# Nanobody mutants against the Orchesella cincta RlpA-like lipoprotein

Target, the RlpA-like lipoprotein of Orchesella cincta: MKPILLTAFVLTISIAAVHGETGECSWYGAEGEIPQGWPTACGEGFDRFAMKAAHKTLPCGTKIRVRNLDNGKTVEVTINDRGPFTPGRIVDLTYEAFGYVEDRDRGRFPCDYEIL

Starting nanobody (both chains numbered sequentially): EVQLVESGGGLVQPGGSLRLSCAASGFTISDYIIAWFRQAPGKEREGVSGINTDYGNTYYADSVKGRFTISSDNAKNTVYLQMNSLRPEDTAVYYCARRSGATGLRGKLYGFTYWGKGTLVTVSS

Modelled complex:
């Protein structure tokens, strides 16, 4: 009489948080820099007061949480434009969005983001 | 080599019409934002109109809204500016430009890095 050993295979799925790049975040849409309503790369009108950002490659409409690595503050934005194309820059925030996490006069801060 | 060549400028009476063309070469306009700027003597260059040639959404400066129409013909790799009801204050050199995108740097004419040589429009009686 052969015993049949049924080994239950437990598949453990590790859910890793989706983390984006680390680099520098900056901002755009100062007065006179780009007109309100100007076309963005994602087919929207630019609004310096909207919670939006530019990214080189994330799909249009992707929502991200940007973290300022110097102070730990975060802001949630939706990608609606392309860039920034300056080396080391990973996200270009609107005027409004940037002000939630850093003094605009600083111009940039070390950041990362997670895809929501 | 990226090139933008404007044409269609000229002398026109107030109330008249002109159509400007911006012929692009070295790239496909369907992937870019193309815009018209103008510069009157002694003034800074200003944005007139822009189009996202993929999505089709447009922008017009308040001073030209309702009078000017931007359009694209992607098969001809060309952007047009139809200018109606022209006024003396529309007198300027008109430039076509291509936006590369956000840069992370501060500056006027944000993200426009390729420019044509311009075409002169004179509105005078």

Every structure and binding outcome here came from computation, not experiment.

1. The first mutant combined S100->L and L109->G in CDR3, where S100 had grazed target F85 and L109 had grazed target E33. With these mutations, interaction with the target was predicted to be favoured, and the mutant became the baseline. L100 packed against F85, the G109 backbone hydrogen-bonded to E33, and binder Y110 gained contacts with target I34, W38 and P39. Leucine suits an aromatic neighbour and glycine may have freed the loop, but neither was tested alone.

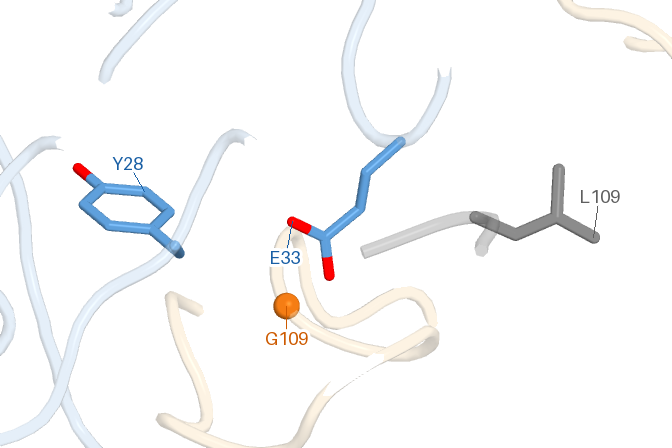
L109->G near target Y28 and E33, with the old binder laid onto the new pose and the old side chain gray, the new residue orange and target residues blue. In every panel, a dashed line is a polar contact in that particular model; a bond that most other predictions lack is treated as absent in the text.

2. Y55->N replaced a CDR2 tyrosine that lay against target C42 and G43. This mutant's predicted binding was far weaker than the baseline's, and it was dropped. No reliable pose emerged. A glycine leaves the target backbone exposed for a flat ring to cover, which the small, polar asparagine probably could not do.

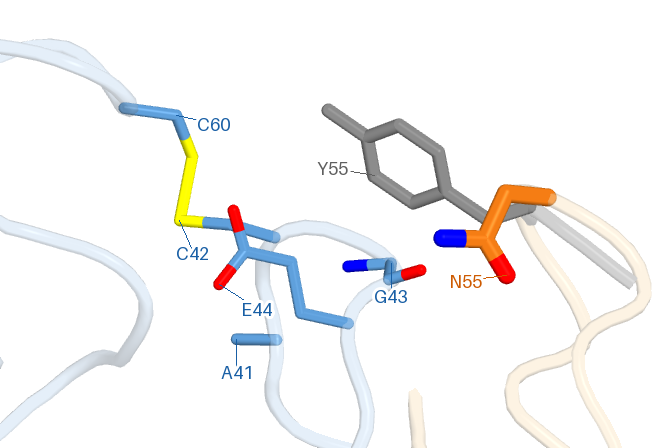
Y55->N laid onto the earlier pose, near target C42, G43 and E44.

3. N52->H in CDR2 came with R99->L in CDR3. N52 had hydrogen-bonded to the backbone of target T40, and R99 had formed a salt bridge with target D81. The mutant was expected to bind more strongly than the baseline, and took its place. H52 packed on target A41 and hydrogen-bonded to its backbone, while L99 and binder I33 met target W38. Added packing plausibly outweighed the lost salt bridge, though the two mutations' shares are unknown.

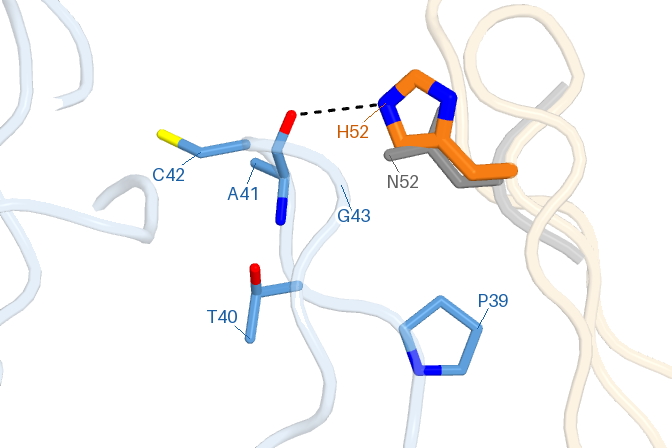
N52->H beside target T40, A41 and C42.

4. G101->M and A102->Y altered neighbouring CDR3 residues. G101 had lightly touched target R82 and F85, while A102 made backbone hydrogen bonds with both and packed on target Y28 and D92. In the modelled complex the pair sharply reduced affinity, and it was discarded. The mutant could not be placed with confidence. Where two backbones run this close, there was probably no room for one or both larger side chains.

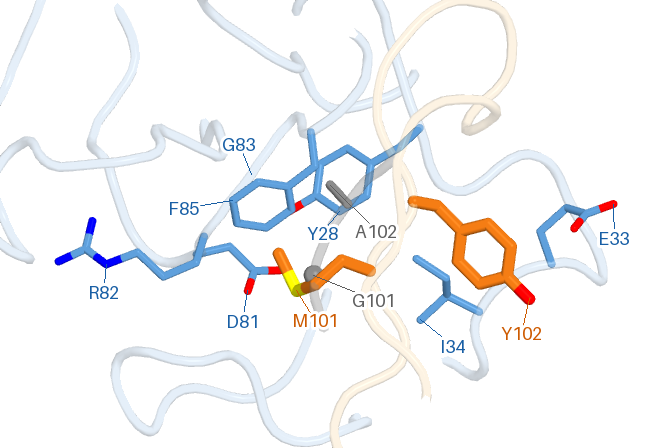
G101->M and A102->Y laid onto the earlier pose, near target Y28, R82 and F85.

5. T103->D changed a CDR3 residue whose backbone hydrogen-bonded to target T86. Interaction was predicted to be strongly disfavoured, so the baseline stood. D103 only brushed target F85 and D92, and both the T86 bonds and the backbone bond from binder A102 to F85 disappeared. A carboxylate near the acidic D92 may have pushed the loop out of register.

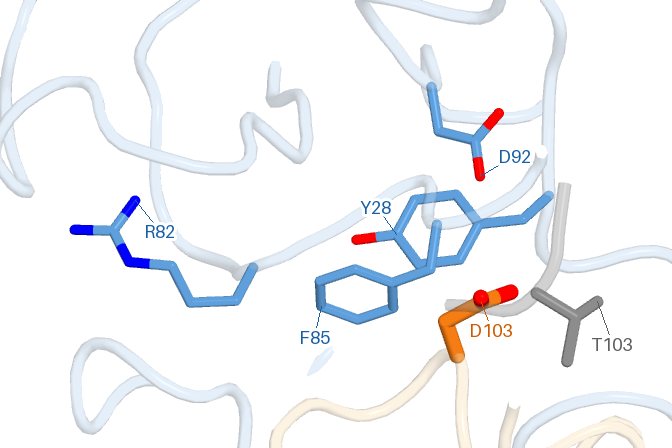
T103->D near target Y28, R82, F85 and D92, with the old binder laid onto the new pose.

6. Y55->S was paired with G104->Y in CDR3. Y55 had covered target C42 and G43, and the G104 backbone had hydrogen-bonded to target S26, R89 and D92. Computed binding was much weaker than the baseline's, and neither mutation was kept. The pose shifted, leaving S55 in slight contact with G43 and Y104 against target F85. Losing the ring at 55 was a likely cause, given mutant 2, although the bulk at 104 may have contributed.

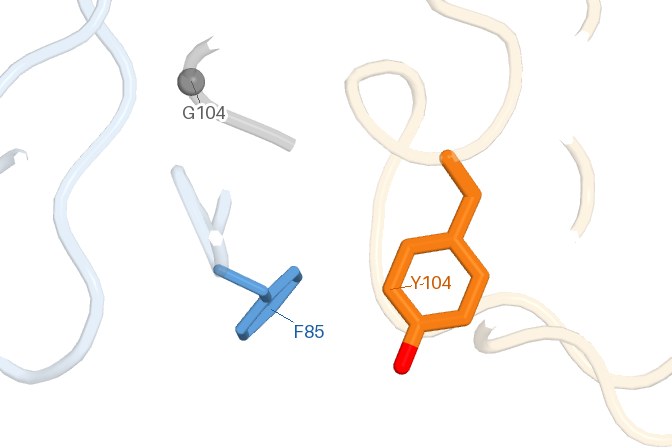
G104->Y beside target F85, with the old binder laid onto the new pose.

7. Y55->H and R106->L replaced the tyrosine over target C42 and G43 and a CDR3 arginine that, in this baseline, touched target W27, D105 and G107. The mutant was expected to bind far more weakly and was set aside. It had no dependable pose. Histidine offers a smaller, more polar ring, and leucine cannot reproduce the arginine's hydrogen bond to the D105 backbone, so either could have been responsible.

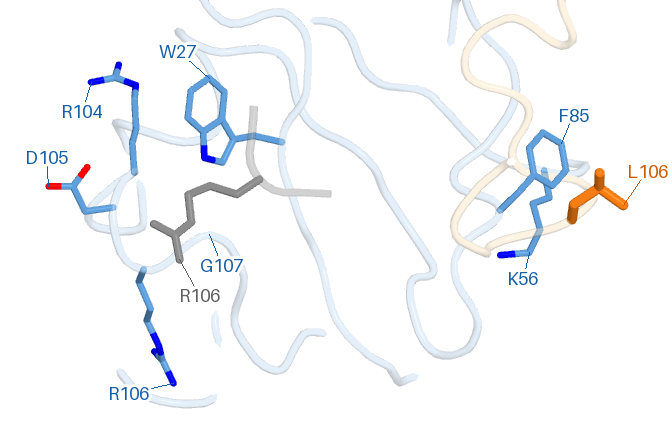
R106->L laid onto the earlier pose, near target W27, D105 and G107.

8. A35->Y in CDR1 accompanied K108->N in CDR3. A35 had packed on target W38, and K108 had shared a backbone hydrogen bond with target G29. Together they caused a large predicted loss of affinity and were not retained. The complex was too uncertain to interpret. Asparagine can still make a backbone bond, so crowding of W38 by the tyrosine seemed the likelier, though untested, explanation.

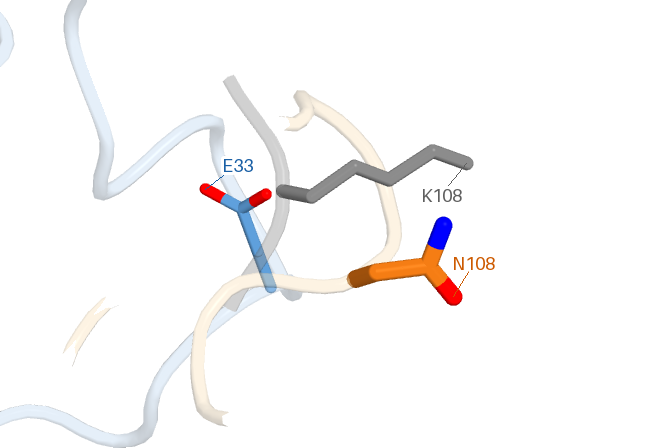
K108->N near target E33.

9. I33->L in CDR1 was combined with N57->K in CDR2. I33 had rested on target W38, P39 and T40, while N57 touched target P39 and G43 and hydrogen-bonded to the E44 backbone. The prediction heavily disfavoured this interaction, leaving the baseline unchanged. No convincing pose was found. Lysine might seem to suit a nearby glutamate, but the original bond was to backbone and may have needed a short side chain. Leucine's different branching could also have hurt.

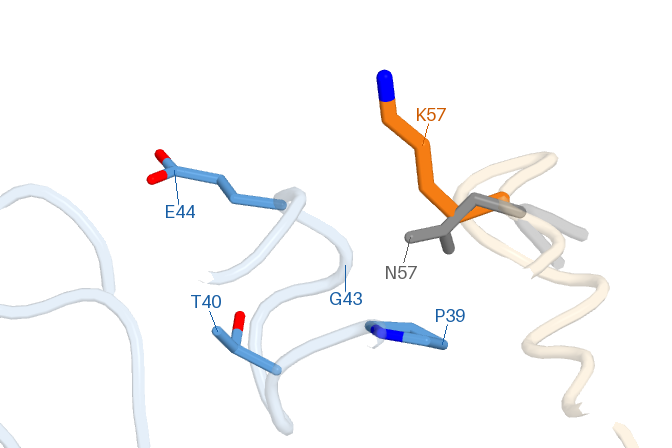
N57->K near target P39, G43 and E44.

10. G104->A added a methyl group to the CDR3 glycine whose backbone bonded to target S26, R89 and D92. Predicted binding was stronger than the baseline's, and this mutant became the new baseline. A104 itself made no steady target contact, but the pose shifted. Binder F37 reached target W38, Y59 reached target G37, and the A102 backbone bonded to target D81 while leaving target Y28 and R82. The benefit was probably indirect, with alanine restricting the loop's shape; the contacts alone did not explain it.

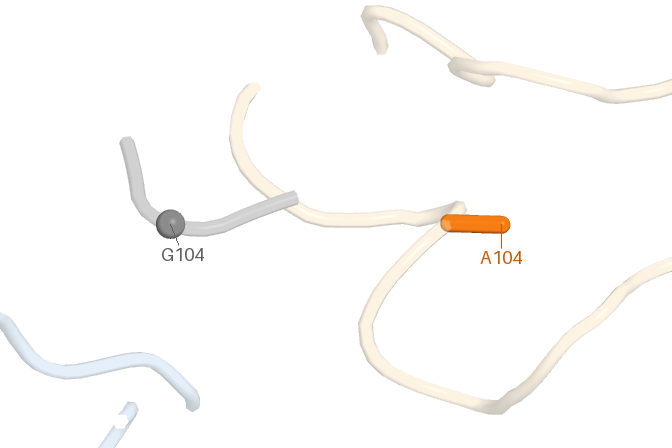
G104->A with the old binder laid onto the new pose and no target residue close enough to be drawn.

11. Y59->R in CDR2 came with F112->V in CDR3. Y59 had spanned target P35, G37, W38 and P39, and F112 had packed on target F85. Much weaker binding was expected of this mutant, and it was dropped. R59 kept G37 and W38 and hydrogen-bonded to the target Q36 backbone, but lost both prolines. V112 had no lasting contact, and binder F37 left W38. One new hydrogen bond apparently could not repay the loss of two aromatic rings.

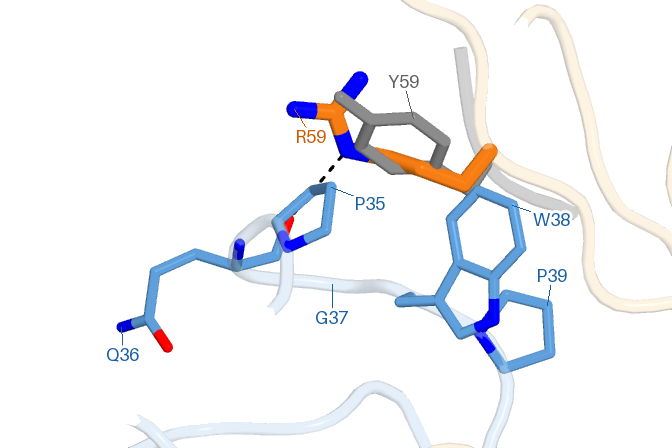
Y59->R beside target P35, Q36, G37, W38 and P39.

12. Y59->H and R106->T changed the same tyrosine and the CDR3 arginine. R106 now formed a salt bridge with target D92, bonded to the target W27 backbone and packed on target Y28 and E33, despite the like charge of target R89 nearby. The pair greatly lowered modelled affinity and was discarded. No trustworthy pose remained. Threonine lacks arginine's reach and charge, and histidine covers less surface than tyrosine, but their effects could not be separated.

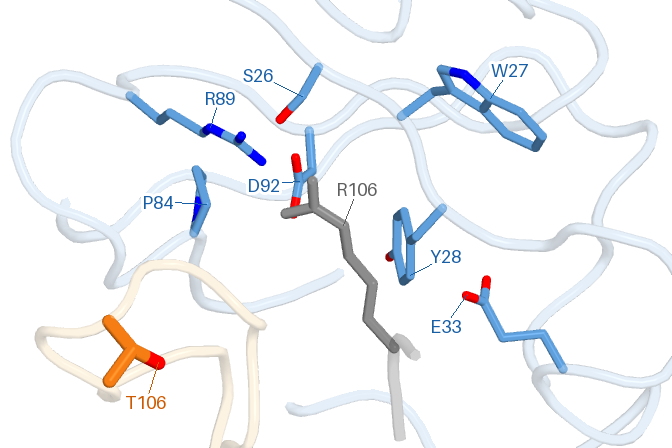
R106->T laid onto the earlier pose, near target W27, Y28, E33, R89 and D92.

13. I33->V and L105->G shortened two binder side chains. I33 had packed on target P39 and T40, and L105, in CDR3, on target I34 and W38. Interaction was computed to be far less favourable, so the baseline stayed. In a shifted pose, V33 kept only P39, G105 skimmed target S26, W27 and R89, and binder F37 lost W38. New CDR3 backbone bonds formed, but probably could not replace the nonpolar packing around W38.

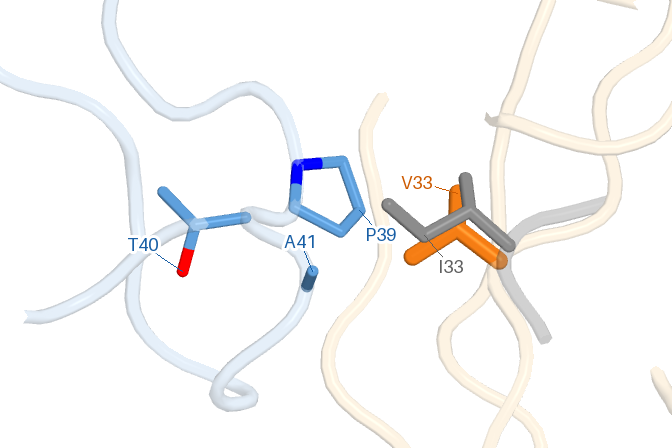
I33->V beside target P39, T40 and A41.

14. I33->V was next combined with G107->P in CDR3. I33 had contacted target P39 and T40, and the G107 backbone had hydrogen-bonded to target E33. Predicted binding fell far below the baseline's, and the mutant was not kept. The pose moved, neither new residue held a steady contact, and binder T103 lost its bond to the target R82 backbone. Proline has no amide hydrogen to donate and constrains the loop, which may have compounded the shortening at 33.

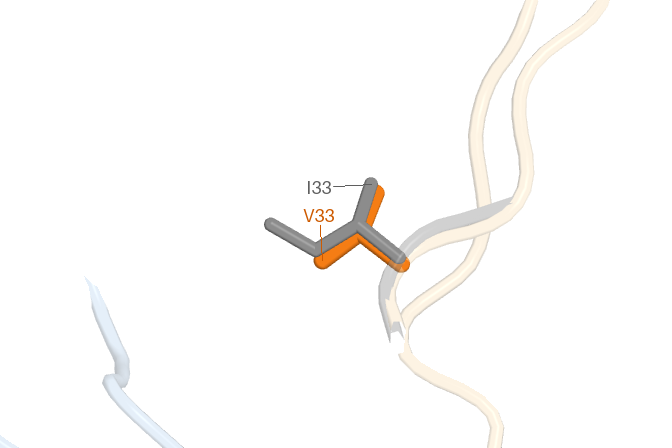
I33->V with the old binder laid onto the new pose and no target residue near enough to be drawn.

15. I33->D and Y55->R put charges in place of the binder residues lying on target P39 and T40 and on target C42 and G43. The mutant was expected to bind much more weakly and was set aside. Its pose could not be established. Both sites offered uncharged contacts, so the cost of stripping water from either charge probably went unpaid.

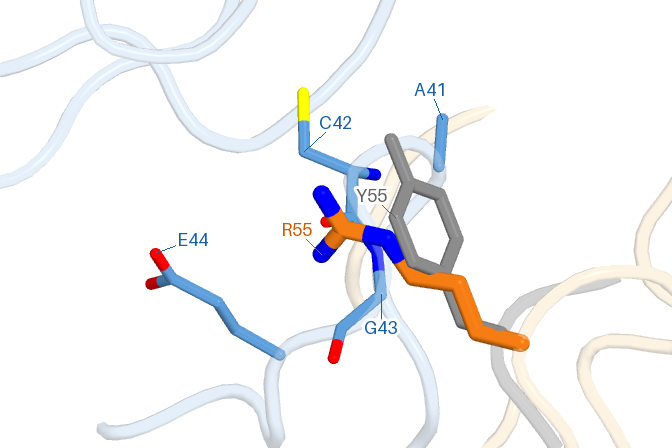
Y55->R laid onto the earlier pose, near target C42, G43 and E44.

16. L99->V shortened the CDR3 leucine that packed on target W38. This was predicted to reduce affinity, and the baseline was retained. V99 made no steady target contact, although the binder T103 backbone gained a bond to target D81. Valine was probably too short to reach the tryptophan.

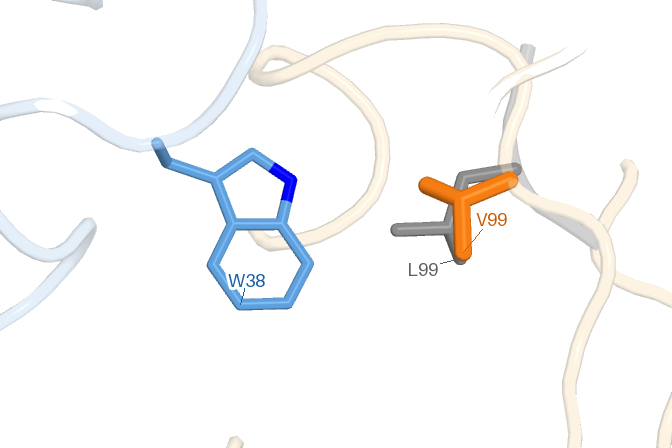
L99->V beside target W38.

The best design was mutant 10, carrying N52->H, R99->L, S100->L, G104->A and L109->G. Its interface was modelled with confidence, and its predicted binding was far stronger than the starting nanobody's.

Final sequence: EVQLVESGGGLVQPGGSLRLSCAASGFTISDYIIAWFRQAPGKEREGVSGIHTDYGNTYYADSVKGRFTISSDNAKNTVYLQMNSLRPEDTAVYYCARLLGATALRGKGYGFTYWGKGTLVTVSS

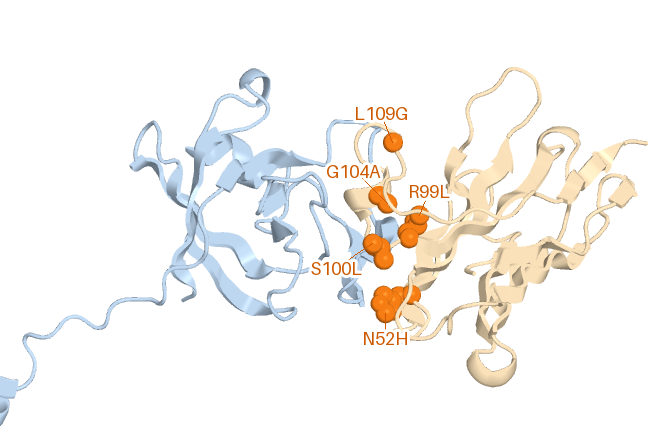
The final complex, with the target pale blue, the binder pale orange and the side chains that differ from the start as orange spheres.

The predictions favoured nonpolar packing around target W38, supplied by binder A35, F37, Y59, L99 and L105, with I33 on the adjacent target P39 and T40. Along target A41 to E44, they favoured the ring of binder Y55, flanked by H52 and N57 hydrogen-bonding to the backbone. Target F85 was served by hydrophobic binder L100 and F112. The rest of CDR3 did best with small residues at 101, 102 and 107, an uncharged T103, alanine at 104, and R106 reaching target D92.

The changes to avoid, on these predictions, were replacing binder Y55, shortening L99 and placing an acid at 103, each tested alone. Evidence from paired mutations also argued, less firmly, against bulk at binder 35, 101 or 102, proline at 107, and replacing I33, N57, Y59, L105, R106 or F112.